Engineer: The target is a bacterial 3'-5' exonuclease, with this sequence: MRYLLVDLEATCWEERGYSASKMEIIEIGAVMLATAPGPIEAEFDSFVRPLENPILSEFCTRLTGIRQEDVDSAAPFPAAFDRFIAWAGAEPYTICSWGQYDLKQFEVEFKRHGMQRPRSFGGHINVKRAYCESKGIKLCGMKRALEIAGLPLEGSHHRGIDDARNIARLAVLILPEIEARISNTESS

The starting design is a 64-residue minibinder: MLFEKALEILKENEHDVSALVEFIKENKVDKSIVKSAVAEYAGGDDFTYYYVMNDLYEKLPDYF

Computed backbone of the complex, before any changes:
């Protein structure tokens, strides 16, 4: 089973009035694991140009380090997503993310653009939940999980590709166990 | 207690606030308790905090 670890960055605000449905993806970061527990086979990183709210808030820029010029020169989501899917390939893979947010954000963009979920999107593993349950620790952010695991945070937190790489470093520790559990529970 | 239950609901539903909204309404949970539970759930991640809070603001516009 191939595992696609995804981290998305999106337009975001600390001001009131900007619910999840108003957010737009501005970076797709991903790594592909050909097998559990890896290694990383391939990486993808692309900025995306937001259309409904094209000007990044100061909060968003401060949080992600993504600059206005990065998104202004990028393709909008449909074109950026087509490149992402072409890179990932047609064979099915399980989407892995730290929590449910990234998959929900894809669905928001699919709805905004009248797009369909790709057939290559097989299942989804919430790595946050799977990892924390496996290690017997409280649910926590990726940065905290790295600290507990004794692993350094590499790169810049809240940059999609760096976060995807860090999530993969945690995921490889538990994916073989998760894969075994999924195989047993699917026999119904 | 209301704080622990709110936090439990956040953990079970992650970034989906629907169940938390119902809990807040039914128990008239104080806004400071809600913010504290969201802050604890976020674990110091400002993105997670404001993401959840903005959905709560939308669904409970007069509560906060």

How does it sit?

Analyst: Every structure and binding effect here is computed rather than measured. The binder's fourth helix lies along the target's Cys12 to Met23 stretch, setting Phe47, Tyr50 and Tyr51 against a surface that includes target Met23, Phe59 and Tyr101. Further along, binder Asn54 and Asp55 hydrogen-bond to the target's backbone. In the loop after the first helix, binder Glu14 forms salt bridges with target Lys128 and Arg129.

Engineer: The first trial is Asp16Glu/Phe47His. What happens?

Analyst: Predicted affinity decreases sharply, and the binder has no reliable placement. Its Asp16 only grazed target Lys104, whereas Phe47 nestled among target Cys12, Met23, Leu63 and Tyr101. A polar histidine probably suits that greasy site poorly, though the pair cannot be separated.

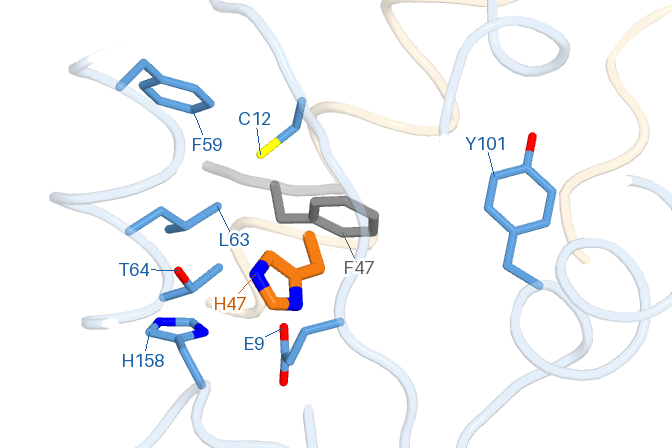
Phe47His near target Cys12, Leu63 and Tyr101, with the old side chain gray, the new one orange and target residues blue. Here and below, any dashes link polar atoms that lie close in one sampled model; a bond that most other predictions lack is treated as absent in the text.

Engineer: What about His15Trp/Tyr57Glu?

Analyst: It ranks far lower, with no trustworthy complex to inspect. The binder's loop residue His15 rested against target Tyr101, and Tyr57, in the fourth helix, against target Arg16. Tryptophan may be too bulky, or glutamate may be a poor replacement for a ring lying along arginine.

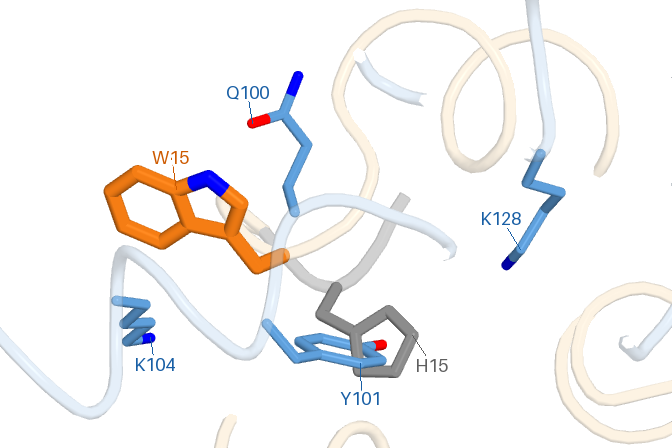
His15Trp with target Gln100, Tyr101, Lys104 and Lys128.

Engineer: And His15Phe alone?

Analyst: The calculation disfavors it. Phenylalanine contacts target Gln100, Tyr101 and Lys104, but the backbone hydrogen bond from position 15 to Lys104 disappears. The binder repositions, gaining a backbone bond to target Gly141 while its Glu14 and Asn54 lose bonds to the backbones of target Gln100 and Glu15. A larger ring here seems to disturb contacts elsewhere.

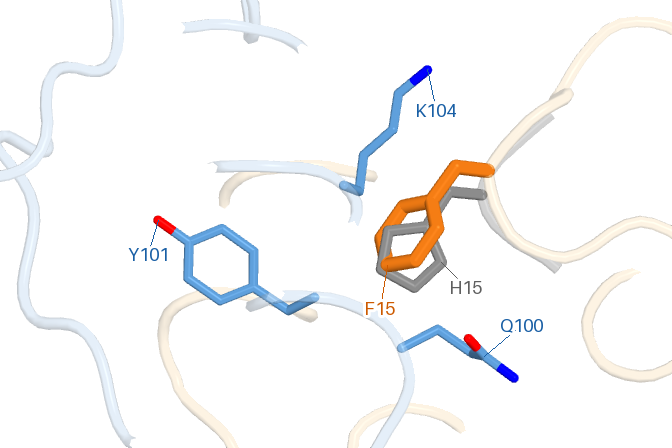
His15Phe with target Gln100, Tyr101 and Lys104.

Engineer: How does Asn54Gln fare?

Analyst: It ranks about level, so the starting sequence remains the working design. The longer amide keeps hydrogen bonds to the backbone of target Glu15 and Gly17 and trades Trp13 for Tyr18. As the binder moves, it gains contact with target Leu139, but its Phe47 leaves target Tyr101. Gains and losses may cancel.

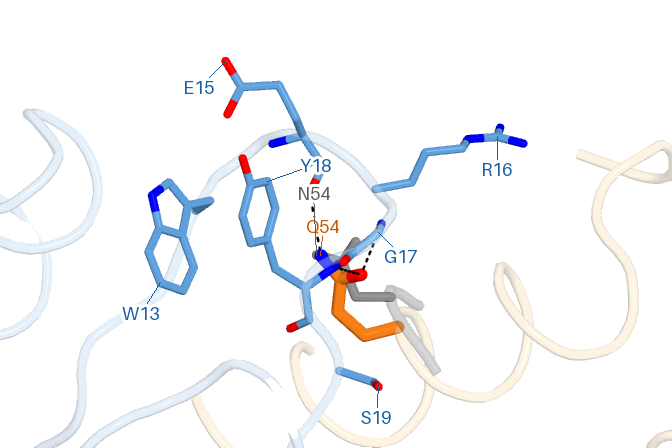
Asn54Gln beside the target's Trp13 to Ser19 stretch.

Engineer: Near the binder's C-terminus, what does Leu60Val/Pro61Glu do?

Analyst: That pair comes out behind in the prediction. Leu60 brushed target Arg16, and valine makes no lasting contact. Pro61's backbone hydrogen-bonded to that arginine, yet glutamate hardly reaches it despite the opposite charge. Binder Asn54 also loses its bond to target Gly17. Proline's rigidity may help position the tail, but either substitution could be responsible.

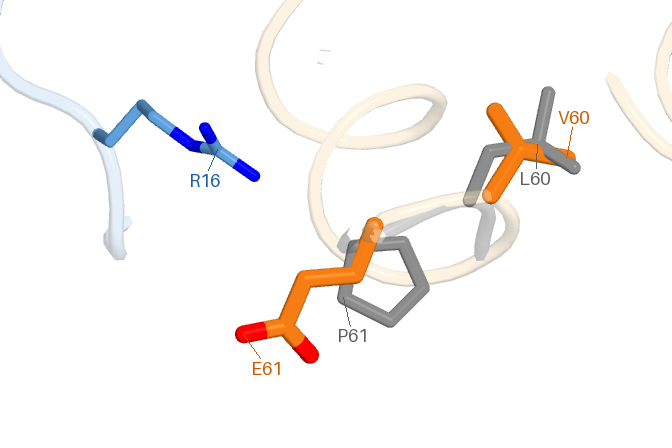
Leu60Val/Pro61Glu near target Arg16.

Engineer: What is the result for Lys11Gln/Tyr51Phe?

Analyst: It is strongly disfavored by the calculation, which finds no dependable binding arrangement. Lys11, in the binder's first helix, touched target Leu139 and bonded to Arg129 through its backbone. Tyr51 sat against target Ala20, Met23 and Tyr101. Phenylalanine keeps the ring and removes only the hydroxyl, so those contacts do not explain such a large drop.

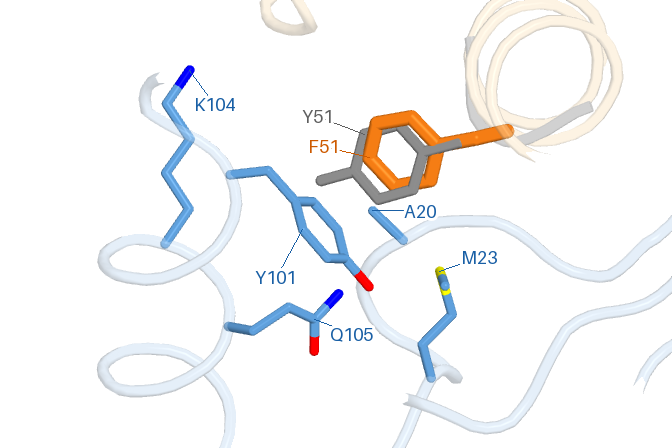
Tyr51Phe with target Ala20, Met23, Tyr101, Lys104 and Gln105.

Engineer: And Glu58Asp, late in the fourth helix?

Analyst: Predicted affinity is essentially unchanged, and the substitution is not kept. The shorter acid still touches target Ser19 but gives up glutamate's hydrogen bond to it, suggesting that this bond contributes little.

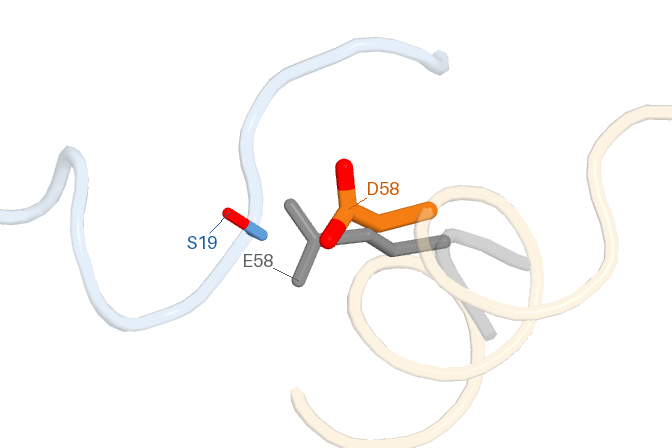
Glu58Asp beside target Ser19.

Engineer: How about Glu14Met/Asp16Phe?

Analyst: It falls far behind in the prediction, leaving the binder's position uncertain. Both loop acids become hydrophobic. Asp16 had little contact, but binder Glu14 hydrogen-bonded to target Asn126 and the Gln100 backbone, besides pairing with Lys128 and Arg129. Methionine cannot replace that polar network, making it the likelier cause, although it is not isolated.

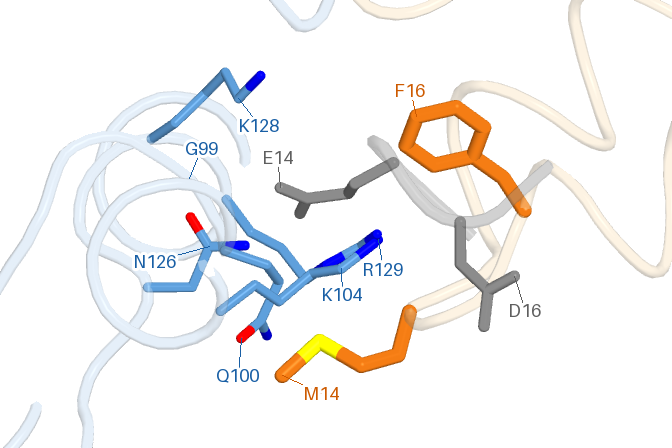
Glu14Met/Asp16Phe with target Gln100, Lys104, Asn126, Lys128 and Arg129.

Engineer: At the start of the fourth helix, what does Asp46Glu give?

Analyst: Predicted affinity increases, and this becomes the working design. Aspartate only leaned against target Phe59. Glutamate keeps that contact and adds a salt bridge to target Arg62. It also approaches the like charge of target Glu14, but the extra reach to arginine appears to outweigh any repulsion.

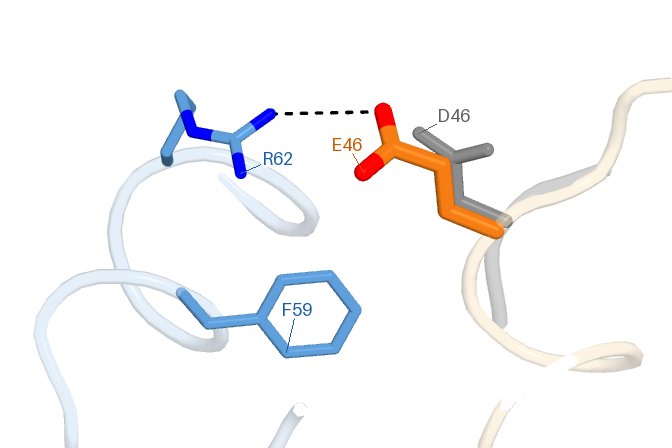
Asp46Glu with target Phe59 and Arg62.

Engineer: On that background, what about Lys11Gln/Gly43Asp?

Analyst: It ranks higher, and both substitutions carry forward. Gln11 retains the backbone bond to target Arg129 while easing away from Leu139, and binder Glu12 gains a backbone bond to Arg129 too. Loop residue Gly43 had no consistent contact, whereas aspartate just reaches target Arg144. Removing a positive charge and adding a negative one may suit this basic region, though neither earns separate credit. Since Lys11Gln is tolerated here, suspicion for the earlier drop shifts toward Tyr51Phe.

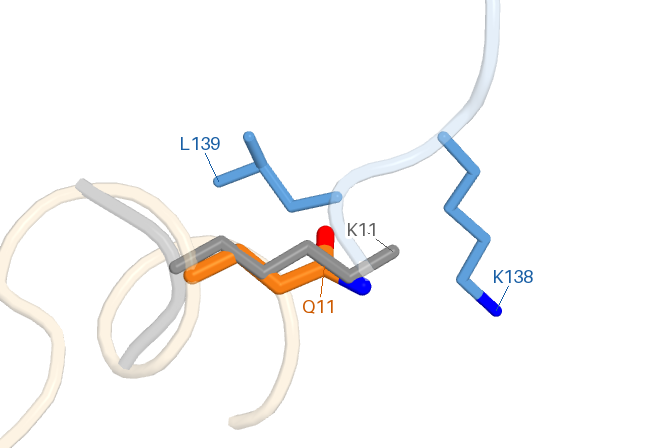
Lys11Gln beside target Lys138 and Leu139.

Engineer: What comes of His15Val/Asn54Gln?

Analyst: The pair comes out ahead in the prediction and joins the working design. Valine only skims target Tyr101 and Lys104, where histidine lay against Tyr101. Gln54 keeps asparagine's bonds to the backbone of target Trp13, Glu15 and Gly17 and adds Tyr18. Binder Asp43 now bonds to the backbone of target Gly141, though binder Asp16 loses a salt bridge to target Lys104. Asn54Gln alone was neutral earlier, so the gain may depend on valine or on the intervening substitutions.

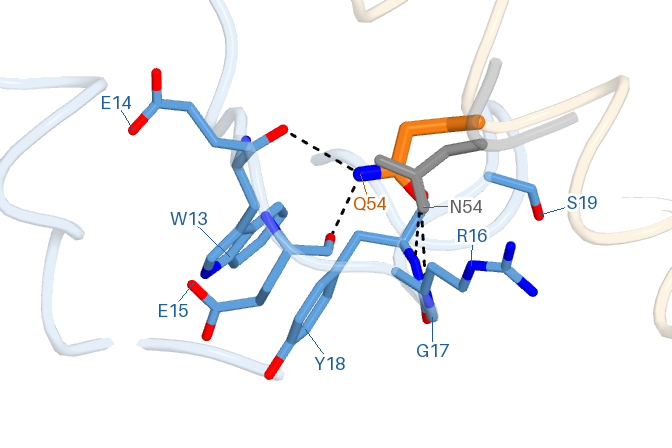
Asn54Gln alongside target Trp13, Glu15, Arg16, Gly17 and Tyr18.

Engineer: And Val15Glu?

Analyst: It ranks much the same, so valine stays. Glutamate replaces valine's faint contacts with a salt bridge to target Lys128, and binder Tyr41 gains a hydrogen bond to that lysine. The cost of stripping water from the charged groups may offset these additions.

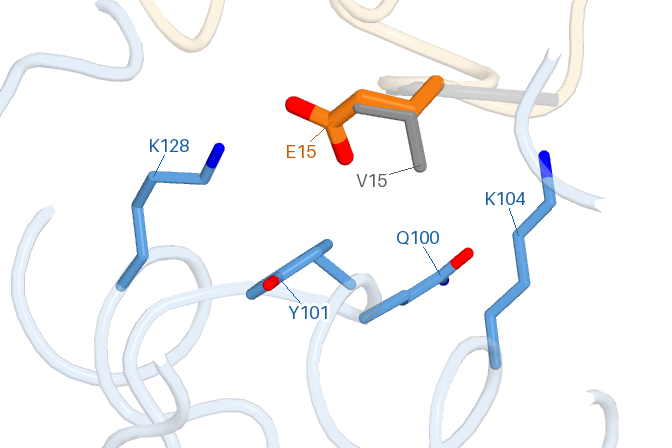
Val15Glu with target Gln100, Tyr101, Lys104 and Lys128.

Engineer: Within the fourth helix, how does Tyr50Pro do?

Analyst: Predicted affinity decreases. Tyrosine lay against target Glu14 and Phe59, while proline touches Cys12 and Phe59. The salt bridge between binder Glu40 and target Lys138 also goes. Proline offers less surface and lacks the backbone NH used in helical hydrogen bonding, so it plausibly both shrinks the contact and strains the helix.

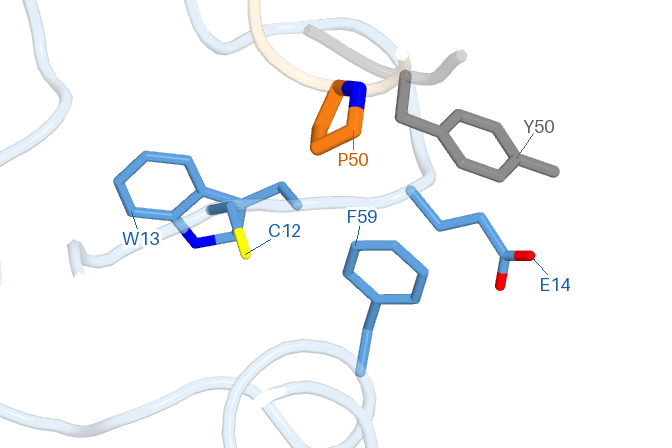
Tyr50Pro with target Cys12, Trp13, Glu14 and Phe59.

Engineer: What does Glu14Ser do to the binder?

Analyst: It ranks lower. Serine still touches target Gln100, but loses glutamate's hydrogen bond to Asn126, salt bridge to Arg129 and contact with Leu139. Even the distant bond from binder Pro61 to target Arg16 lapses. Together with the methionine variant, this suggests the site wants both reach and negative charge.

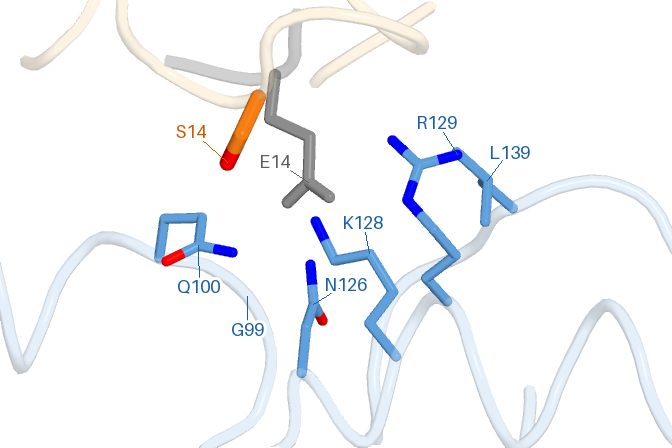
Glu14Ser with target Gln100, Asn126, Arg129 and Leu139.

Engineer: What about Gln54Met/Phe64Tyr?

Analyst: The calculation heavily disfavors it. Methionine lies against target Tyr18 and Met23 but makes none of glutamine's hydrogen bonds to the target's backbone. At the binder's tip, Tyr64 gains a backbone bond to target Arg16, which phenylalanine only brushed. Losing the amide is the more plausible cause, since exposed backbone needs polar partners, but the two changes come together.

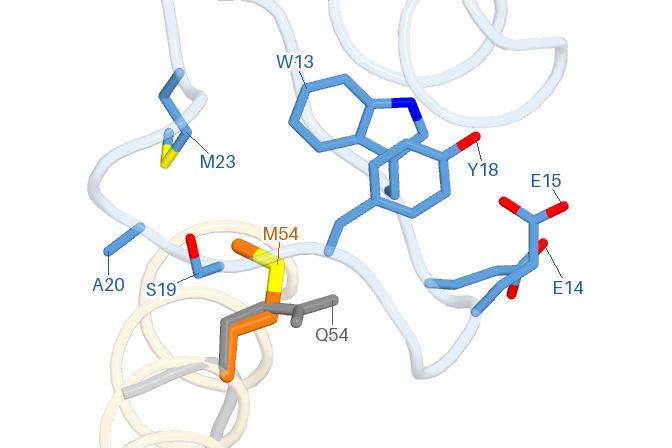
Gln54Met with target Trp13, Glu15, Tyr18 and Met23.

Engineer: And Glu46Thr/Pro61Ser?

Analyst: Predicted affinity decreases steeply. Threonine hydrogen-bonds to target Glu9 and touches Cys12 and Leu63, but gives up Phe59 and the Arg62 salt bridge. Ser61 lacks proline's backbone bond to target Arg16. The binder settles differently, with its Gln11 and Glu12 releasing target Arg129. Both ends of the fourth helix lose an attachment, and either loss could matter.

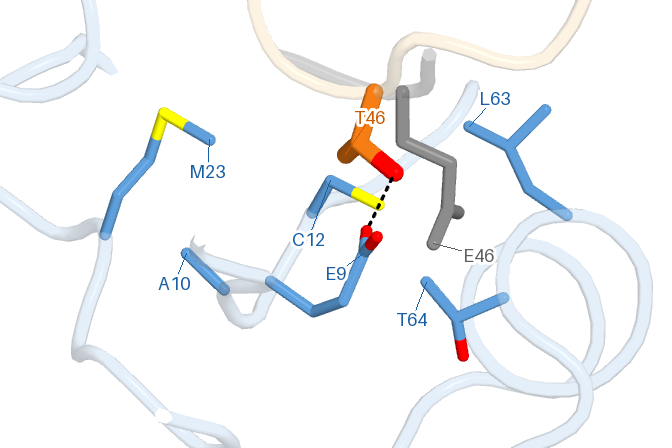
Glu46Thr with target Glu9, Cys12, Met23 and Leu63.

Engineer: How does Glu58Tyr compare?

Analyst: It comes out behind in the prediction. Tyrosine touches target Ser19 without hydrogen-bonding to it, but aspartate lost that bond at no apparent cost. Added bulk or the missing negative charge is a likelier reason. Binder Tyr51 also loses a hydrogen bond to target Gln105, which the working design makes.

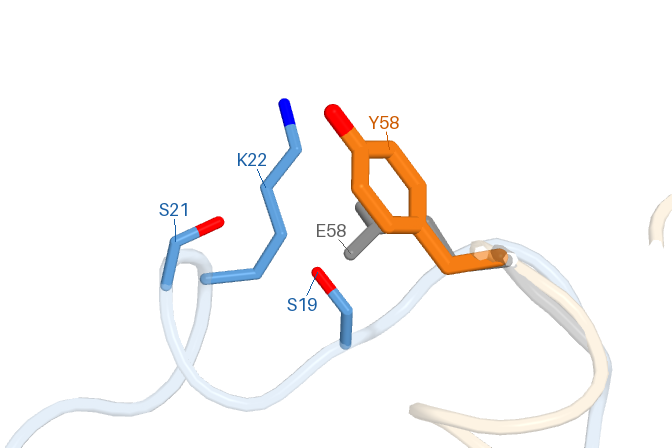
Glu58Tyr with target Ser19, Ser21 and Lys22.

Engineer: Which design is best overall?

Analyst: The working design, Lys11Gln/His15Val/Gly43Asp/Asp46Glu/Asn54Gln, ranks far higher than the start and has a confidently predicted interface. Its sequence is: MLFEKALEILQENEVDVSALVEFIKENKVDKSIVKSAVAEYADGDEFTYYYVMQDLYEKLPDYF

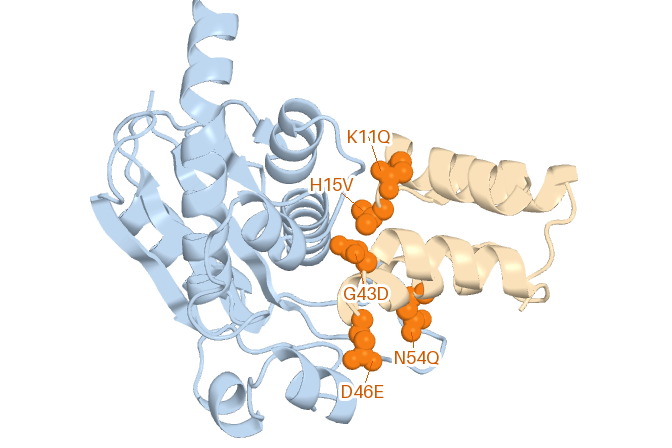
The final complex, with the target pale blue, the binder pale orange and side chains that differ from the start as orange spheres.

Engineer: So what does this target want from a binder?

Analyst: The predictions favor an intact fourth helix with aromatic residues at binder positions 47, 50 and 51, covering target Cys12, Met23, Phe59 and Tyr101, with Tyr51's hydroxyl available to target Gln105. They favor an amide at 54 to meet the target's loop backbone, and Pro61 beside target Arg16, though the evidence for 47, 51, 54 and 61 comes largely from paired substitutions.

Around that core, they favor acids that reach the target's basic residues. The clearest cases are binder Glu14 with target Arg129 and binder Glu46 with target Arg62. Binder Asp43, introduced together with Gln11, pairs with target Arg144 in the final model. Position 15 accepts valine or glutamate, and 58 accepts either acid.

The predictions argue against large aromatics at 15, tyrosine at 58, proline at 50, and removing the charge at 14 or the amide at 54. A new contact is not necessarily a gain, especially when established ones are lost to make it.